Antibody Fv variants against a STAS domain-containing protein

The target was a STAS domain-containing protein from Alphaproteobacteria.

Target sequence: MSVRLDGPVIRLEGACRVEDAEPLLSFLQEEPGRVVDLSAAGGLHAAVVQVLLALRPPLAGPPGDPFTERWLAPLLAGPPPG

Starting Fv, numbered sequentially along each chain: VH: QVQLQQSGPRLVRPSQTLSLTCAISGDSITNRVAAWSWIRQSPSRGLEWLGRTYYSSSWHNEYAVSVKSRITVNPDTSRNQFTLQLNSVTPEDTALYYCARENWEGNESGLGYWGQGTLVTVSS VL: QSALTQPASVSGSPGQSITISCTGTSSEVKSLNYLTWYQQHPDKAPKVLLYYVDRRASGVSSRFSGSKSGNTASLTISGLQAEDQADYHCSSLGSENTLVFGGGTKLTVL

A model of the two together, with the target as the first chain:
């Protein structure tokens, strides 16, 4: 499984596929203050990206995947849509 | 700027409780992307992380297995500080004790801010 | 014994490169992906050098670099200088969301 919870930190590890979106959503809904760590993640399926864009959790560490760091992380760092 | 100021007694007798306090300035103890940890250092064991407290919708704690049965770390939001209580101490608990802020957000991961350290001696 | 194993001491001459290793076991160390290196001068608290294996903390010289291979992480200091003489500690994520430290390495600059 590519989504794992370590205390308040939700770690995405390796390639994240469609089946990872539901556990990620559940962890963030259970405790909205949880932090998402993308530093060990590879490519992210669109469903996972949609969860992250909808909830805009704080991110732990810089993303490990170059595409995510360059293109996705700036969008996630902005304020949630109002 | 974040600063951590420690206080507490430096001599504790065996079987008593070691109690230390860490006061925080420049940040809030309820910072949702930080945790507040205690670490100790001795010549025989090096650095040893003891435990933490943090706020994420509610208060949470994690403790090192080696001290889990004897440790409590408590936040005090009204004073913006947190405490260490280590019960039933022995001379093997003699060490330099540090509090630290653990950062979980952005590009500054790790134990980035440390208190000044308190050398606690456990002796009769 | 520490879950992260470091050599007790390492020495080098000014201008040379040295490497300090940090080796974990799978049973007590969850992942070296979160490996952090600290530098500690005498009578001072540790400070973060590298986090997430190879990312330098703010203000840390590019002479400090990190890597990992298998279950071993490495800190490399190039262009060794007298002020690099210090203790170096690695840390990583432990079981049940705990932190673990290595035993520490004393670096002597000869």
């Amino acid at each position: 499984m590519s989504v794992r919870l370590d205390g308040p930190v939700i770690r995405l590890e390796g390639a994240c596929r469609v089946e990872d979106a539901e556990p990620l959503l559940s962890f963030l809904q259970e405790e909205p203050g949880r932090v998402v760590d993308l530093s060990a993640a590879g490519g992210l399926h669109a469903a996972v990206v949609q969860v992250l864009l909808a909830l805009r959790p704080p991110l732990a560490g810089p993303p490990g995947d170059p595409f995510t760091e360059r293109w996705l992380a700036p969008l996630l760092a902005g304020p949630p849509p109002g | 700027q974040v600063q951590l100021q420690q206080s507490g007694p430096r001599l504790v007798r065996p079987s008593q409780t070691l109690s230390l306090t860490c006061a925080i300035s420049g940040d809030s103890i309820t910072n949702r992307v930080a945790a507040w940890s205690w670490i100790r250092q001795s010549p025989s064991r090096g650095l040893e992380w003891l435990g933490r407290t943090y706020y994420s919708s509610s208060w949470h704690n994690e403790y090192a297995v080696s001290v889990k049965s004897r440790i409590t770390v408590n936040p005090d939001t009204s004073r913006n500080q947190f405490t260490l209580q280590l019960n039933s101490v022995t001379p093997e608990d003699t060490a330099l004790y540090y509090c630290a802020r653990e950062n979980w957000e952005g590009n500054e991961s790790g134990l980035g801010y440390w208190g000044q350290g308190t050398l606690v001696t456990v002796s009769s | 014994q520490s879950a992260l194993t470091q050599p007790a001491s390492v020495s080098g001459s000014p201008g040379q490169s040295i490497t300090i290793s940090c080796t974990g076991t799978s049973s007590e160390v969850k992942s070296l992906n979160y490996l952090t290196w600290y530098q500690q001068h005498p009578d001072k608290a540790p400070k973060v050098l590298l986090y997430y294996v190879d990312r330098r903390a703010s203000g840390v010289s590019s002479r400090f670099s990190g890597s990992k291979s298998g279950n071993t992480a490495s800190l490399t200091i190039s262009g060794l200088q007298a002020e690099d003489q210090a203790d170096y500690h690695c840390s990583s994520l432990g079981s049940e969301n705990t932190l673990v430290f290595g035993g520490g390495t004393k670096l002597t600059v000869l």

All structures and binding effects were computed, not measured.

(1) The S to Y substitution at heavy-chain position 57 reduced predicted affinity relative to the starting design. This CDR-H2 serine had lightly touched target E31, P32 and G33. The candidate could not be placed reliably, so crowding by the larger ring was only a possibility.

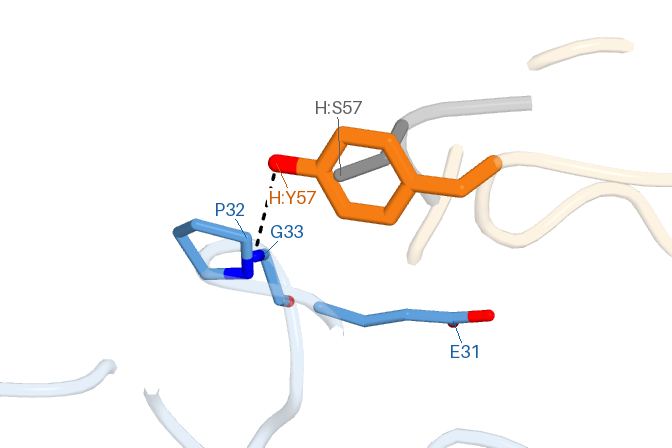
Heavy-chain S to Y at position 57 near target E31, P32 and G33, with the old side chain gray, the new one orange and target residues blue. In every panel, a dashed line is a polar contact in that particular model; the description keeps to bonds found in a majority of the models.

(2) As a result of E to Y at heavy-chain position 105, predicted affinity fell. The CDR-H3 glutamate had only grazed target P58 through G61. With no dependable model of the candidate, those faint contacts did not explain the loss.

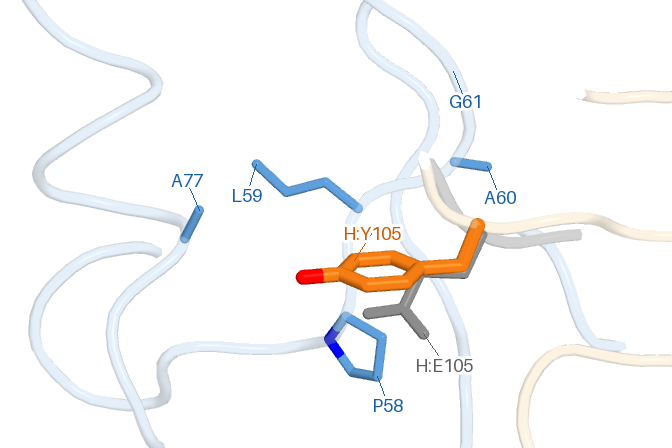
Heavy-chain E to Y at position 105, with target P58 through G61 and A77.

(3) The candidate with Y to F at light-chain position 51 showed a loss in computed affinity. This framework tyrosine had rested against target P62. Phenylalanine removed only the hydroxyl, yet the binding geometry became uncertain, for reasons the contacts did not reveal.

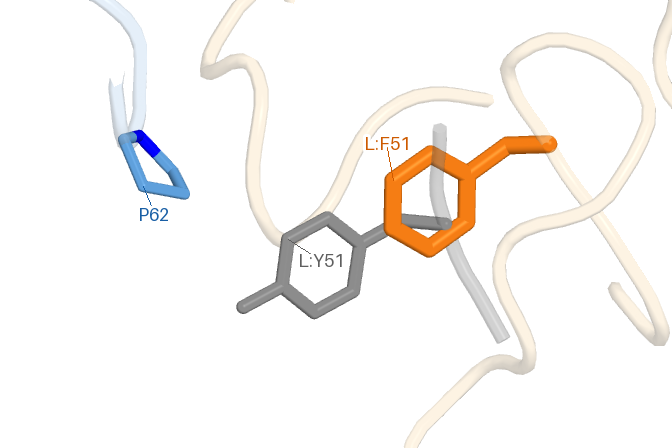
Light-chain Y to F at position 51, with target P62.

(4) Relative to the current lead, still the starting design, Y to W at heavy-chain position 54 was predicted to bind worse. The CDR-H2 tyrosine had packed against target loop residue P8. Tryptophan gave no reliable complex, perhaps because its larger ring fitted poorly.

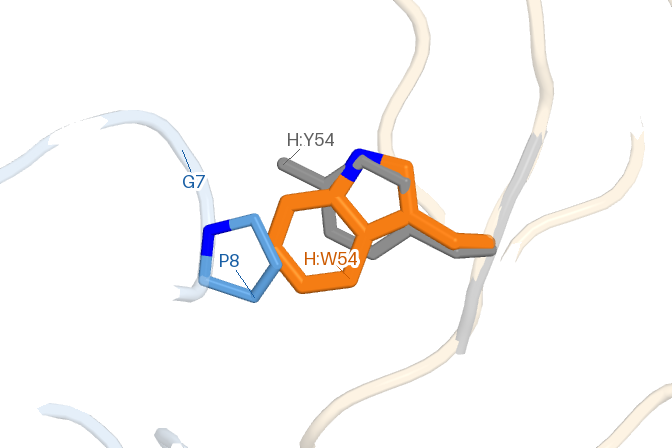
Heavy-chain Y to W at position 54, overlaid on the earlier pose, with target G7 and P8.

(5) Y to K at light-chain position 34 appeared detrimental to modelled binding. The CDR-L1 tyrosine had lain against target R11 and hydrogen-bonded to target E13. The candidate's placement was uncertain, but lysine removed the ring and may have been repelled by that arginine.

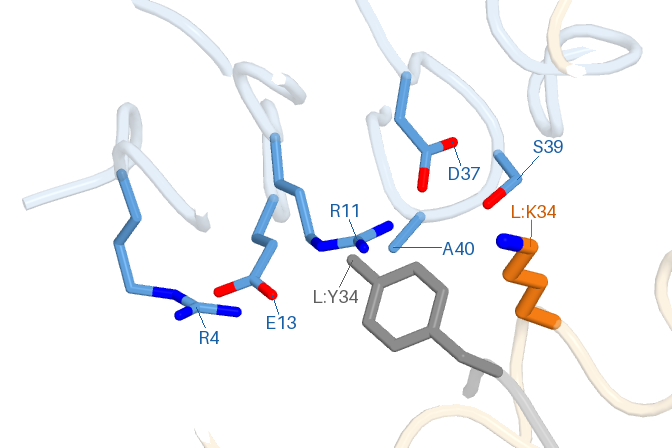
Light-chain Y to K at position 34, with target R11, E13, D37 and their neighbors.

(6) The K to V substitution at light-chain position 30 lowered predicted affinity. The CDR-L1 lysine had formed a salt bridge with target D6 while lying near the like charge of target R4. No trustworthy complex emerged with valine, suggesting that the bridge had outweighed the repulsion.

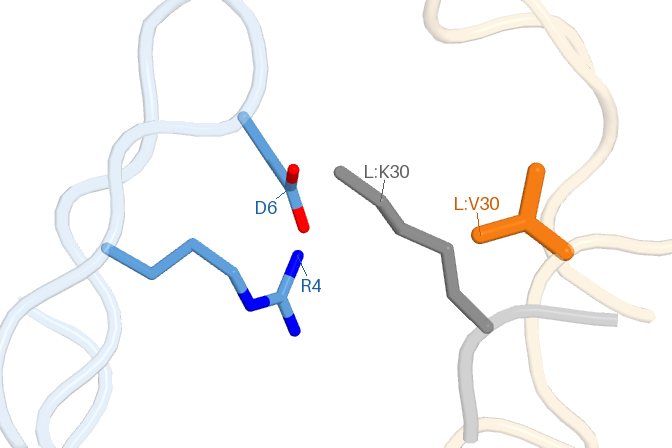
Light-chain K to V at position 30, with target R4 and D6.

(7) As a result of Y to E at light-chain position 52, computed affinity declined. The CDR-L2 tyrosine had hydrogen-bonded to target D37 and contacted target S39, G61 and P62. The candidate had no well-defined binding mode, and repulsion between glutamate and target D37 was a plausible cause.

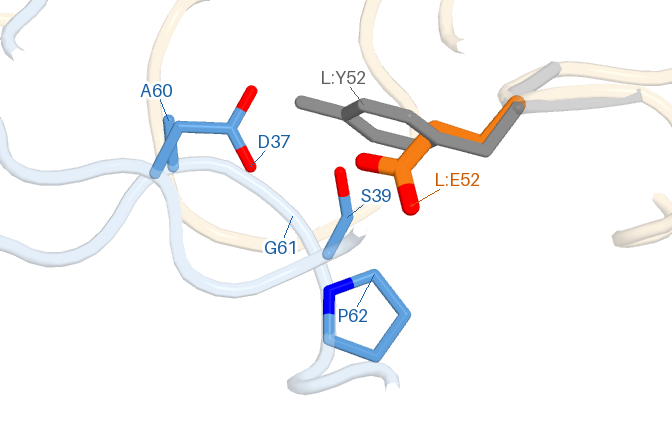
Light-chain Y to E at position 52, overlaid on the earlier pose, with target D37, S39, G61 and P62.

(8) The candidate with Y to A at light-chain position 34 showed a loss in predicted affinity. Its orientation was unresolved, but a methyl group could hardly replace the tyrosine's packing against target R11 or its hydrogen bond to target E13. Together with the lysine result, this suggested a need for a ring with a polar group.

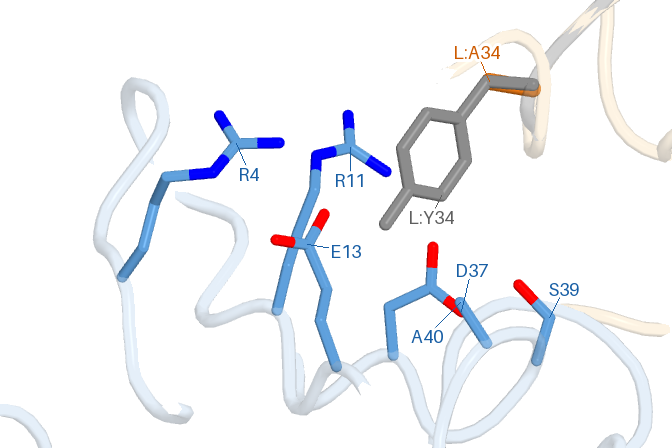
Light-chain Y to A at position 34, overlaid on the earlier pose, with target R11, E13, D37 and their neighbors.

(9) Relative to the current lead, S to I at heavy-chain position 56 was predicted to bind better. The CDR-H2 serine had only brushed target E31, G33 and R34, whereas isoleucine packed against target P8 and G33, probably burying more nonpolar surface. Light-chain R55 also gained a salt bridge with target E69. This candidate became the current lead.

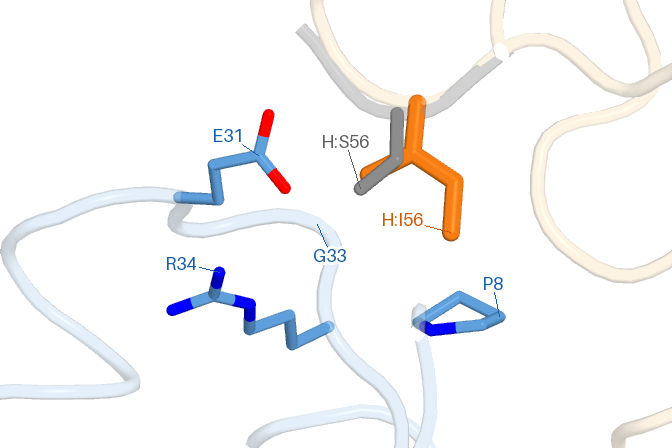
Heavy-chain S to I at position 56, with target P8, E31, G33 and R34.

(10) G to D at heavy-chain position 106 appeared severely detrimental to modelled binding. The CDR-H3 glycine had hydrogen-bonded, backbone to backbone, with target L59 and G61. Aspartate yielded no credible placement, possibly because such a close approach left no room for a charged side chain.

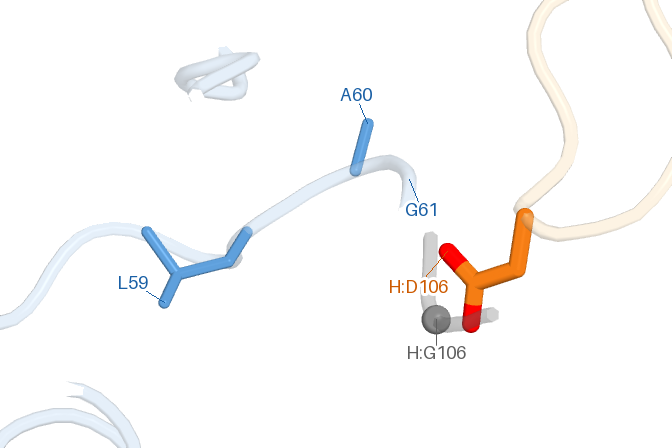
Heavy-chain G to D at position 106, with target L59, A60 and G61.

(11) The V to A substitution at heavy-chain position 33 was about neutral for predicted affinity. The CDR-H1 valine had rested on target P58, while alanine made no consistent contact. Heavy-chain W104 gained packing against target V9, which may have compensated. The current lead kept valine.

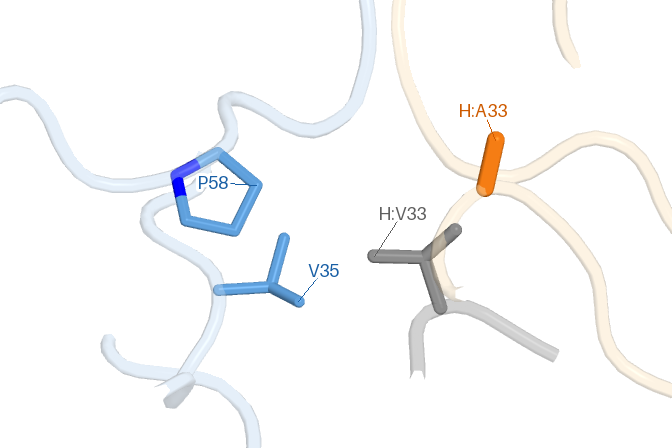
Heavy-chain V to A at position 33, with target V35 and P58.

(12) With Y to H at light-chain position 34, computed affinity was neither clearly gained nor lost. Histidine exchanged the tyrosine's contacts with target R11 and E13 for hydrogen bonds to target R11, D37 and S39. Unlike lysine and alanine, it preserved a polar aromatic ring, which probably accounted for the tolerance. Tyrosine was retained.

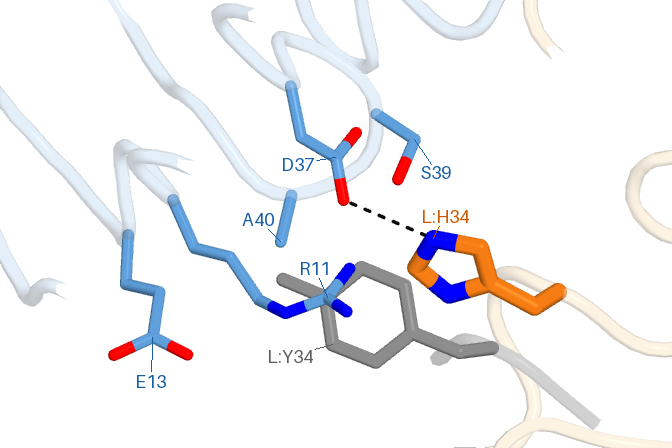
Light-chain Y to H at position 34, with target R11, E13, D37, S39 and A40.

(13) The candidate with Y to T at light-chain position 52 showed essentially no change in predicted affinity. Threonine kept only the contact with target P62. Light-chain Y51 gained packing on that proline, while light-chain Y34 lost its packing against target R11. The ring at position 52 thus seemed dispensable, pointing to charge as glutamate's likely problem. The current lead was unchanged.

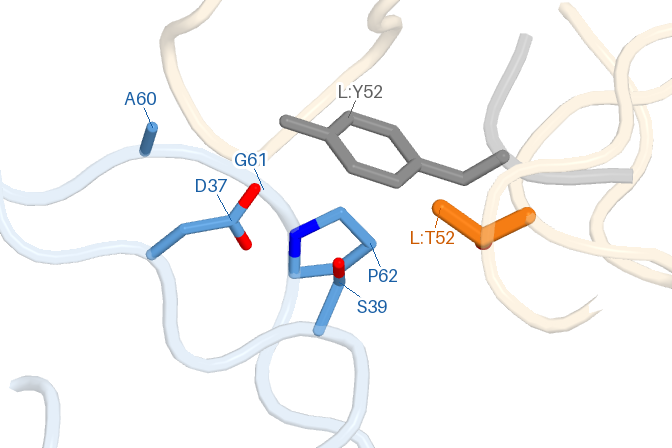
Light-chain Y to T at position 52, with target D37, S39, G61 and P62.

(14) Relative to the current lead, Y to R at heavy-chain position 54 was predicted to bind worse. Arginine lost the packing against target P8 and found no stable partner. The Fv shifted, separating light-chain N33 from target A40 and breaking the contacts of light-chain Y34 with target R11 and E13. As with tryptophan, the result suggested that tyrosine's particular shape mattered.

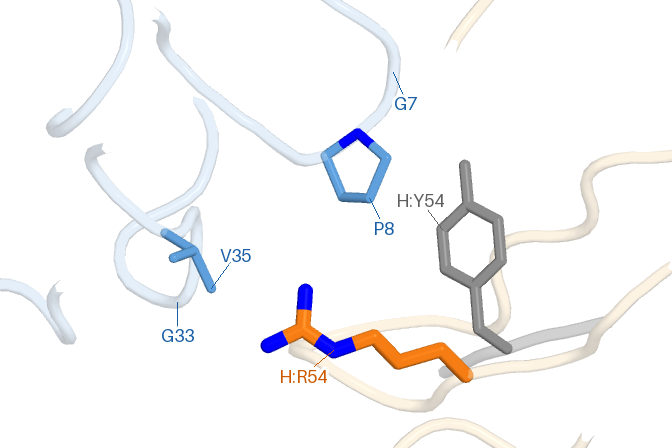
Heavy-chain Y to R at position 54, with target G7, P8, G33 and V35.

(15) L to S at light-chain position 93 appeared beneficial to modelled binding. The CDR-L3 leucine had leaned on target R11, whereas serine hydrogen-bonded to target R4, and a small polar group may have better suited these charged strands. Heavy-chain Y54 gained packing against target G7, and heavy-chain S57 gained hydrogen bonds to target E31. The light-chain R55 bridge to target E69 and the light-chain N97 contact with target D6 disappeared. The substitution was carried forward.

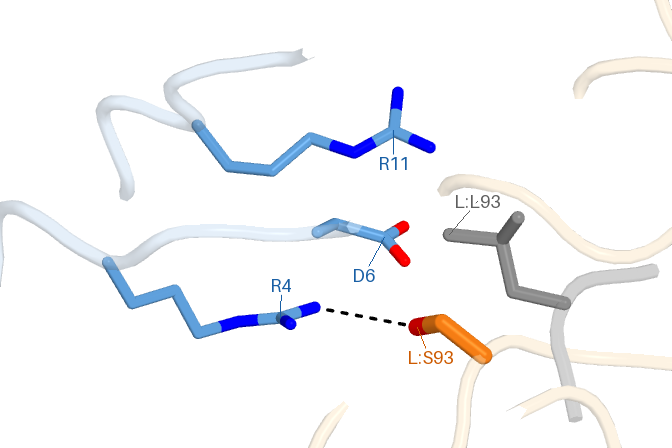
Light-chain L to S at position 93, with target R4, D6 and R11.

(16) The W to Y substitution at heavy-chain position 104 enhanced predicted affinity. The CDR-H3 tryptophan had covered target P8 and V9, and tyrosine also reached target D6 and G7, suggesting a closer fit to this turn. New hydrogen bonds joined heavy-chain Y54 to the target G7 backbone, light-chain S31 to target E13, and light-chain Y34 to target D37. Those from heavy-chain G106 to target G61, light-chain Y34 to target E13, and light-chain Y52 to target R11 were lost. This candidate became the current lead.

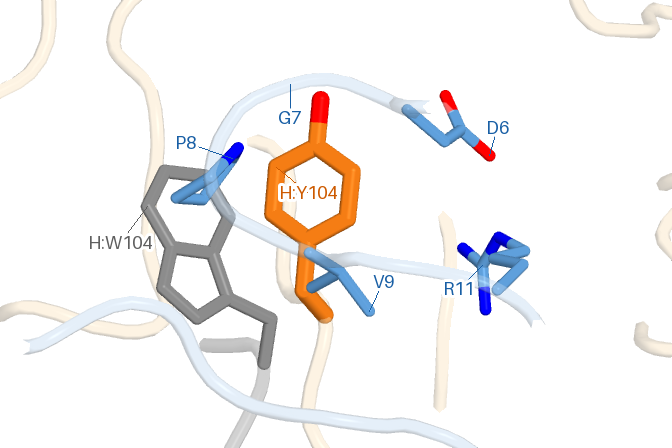
Heavy-chain W to Y at position 104, with target D6 through V9 and R11.

(17) As a result of A to L at heavy-chain position 34, predicted affinity rose. Both CDR-H1 residues only skimmed target P8, and light-chain Y34 lost a hydrogen bond to the target A40 backbone, so the contacts did not explain the gain. The substitution was kept.

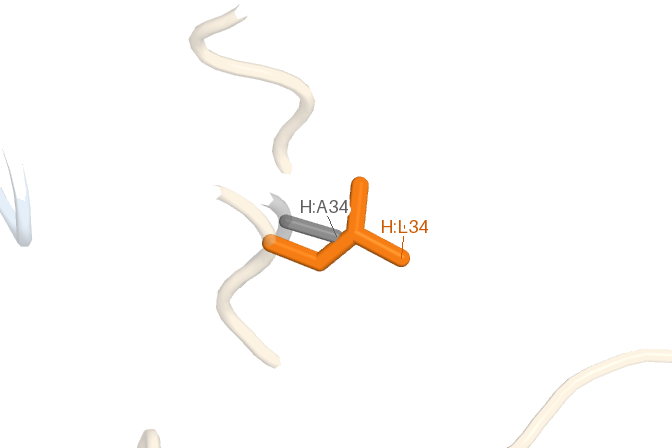
Heavy-chain A to L at position 34, with no target residue near enough to draw.

Candidate 17 was the best overall and was predicted to bind far better than the start, with a confidently modelled interface. It combined heavy-chain L34, I56 and Y104 with light-chain S93.

Final sequence: VH: QVQLQQSGPRLVRPSQTLSLTCAISGDSITNRVLAWSWIRQSPSRGLEWLGRTYYISSWHNEYAVSVKSRITVNPDTSRNQFTLQLNSVTPEDTALYYCARENYEGNESGLGYWGQGTLVTVSS VL: QSALTQPASVSGSPGQSITISCTGTSSEVKSLNYLTWYQQHPDKAPKVLLYYVDRRASGVSSRFSGSKSGNTASLTISGLQAEDQADYHCSSSGSENTLVFGGGTKLTVL

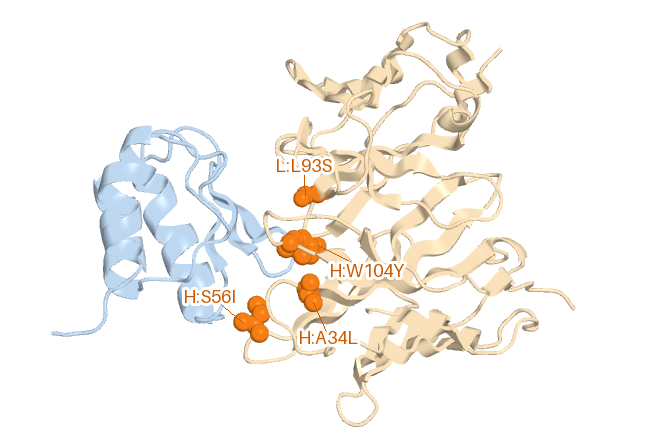
The final complex, with the target pale blue, the Fv pale orange and the substituted side chains as orange spheres.

Overall, the predictions favored close packing around the target's D6 to V9 turn, with tyrosines at heavy-chain positions 54 and 104 and a branched nonpolar residue at heavy-chain position 56. Leucine was preferred to alanine at heavy-chain position 34, without an evident reason. The surrounding target charges favored hydrogen-bonding partners: heavy-chain S57, S58 and H60 for target E31, light-chain S31 and N33 for target E13, and light-chain S93 for target R4 and D6. A polar ring, tyrosine or histidine, suited light-chain position 34 beside target R11 and D37.

Smaller residues were tolerated at heavy-chain position 33 and light-chain position 52. The predictions disfavored tryptophan against the turn, arginine at heavy-chain position 54, and tyrosine at heavy-chain positions 57 and 105. At light-chain positions, they disfavored valine at 30, lysine or alanine at 34, phenylalanine at 51 and glutamate at 52. The largest predicted penalty came from replacing heavy-chain G106 with aspartate.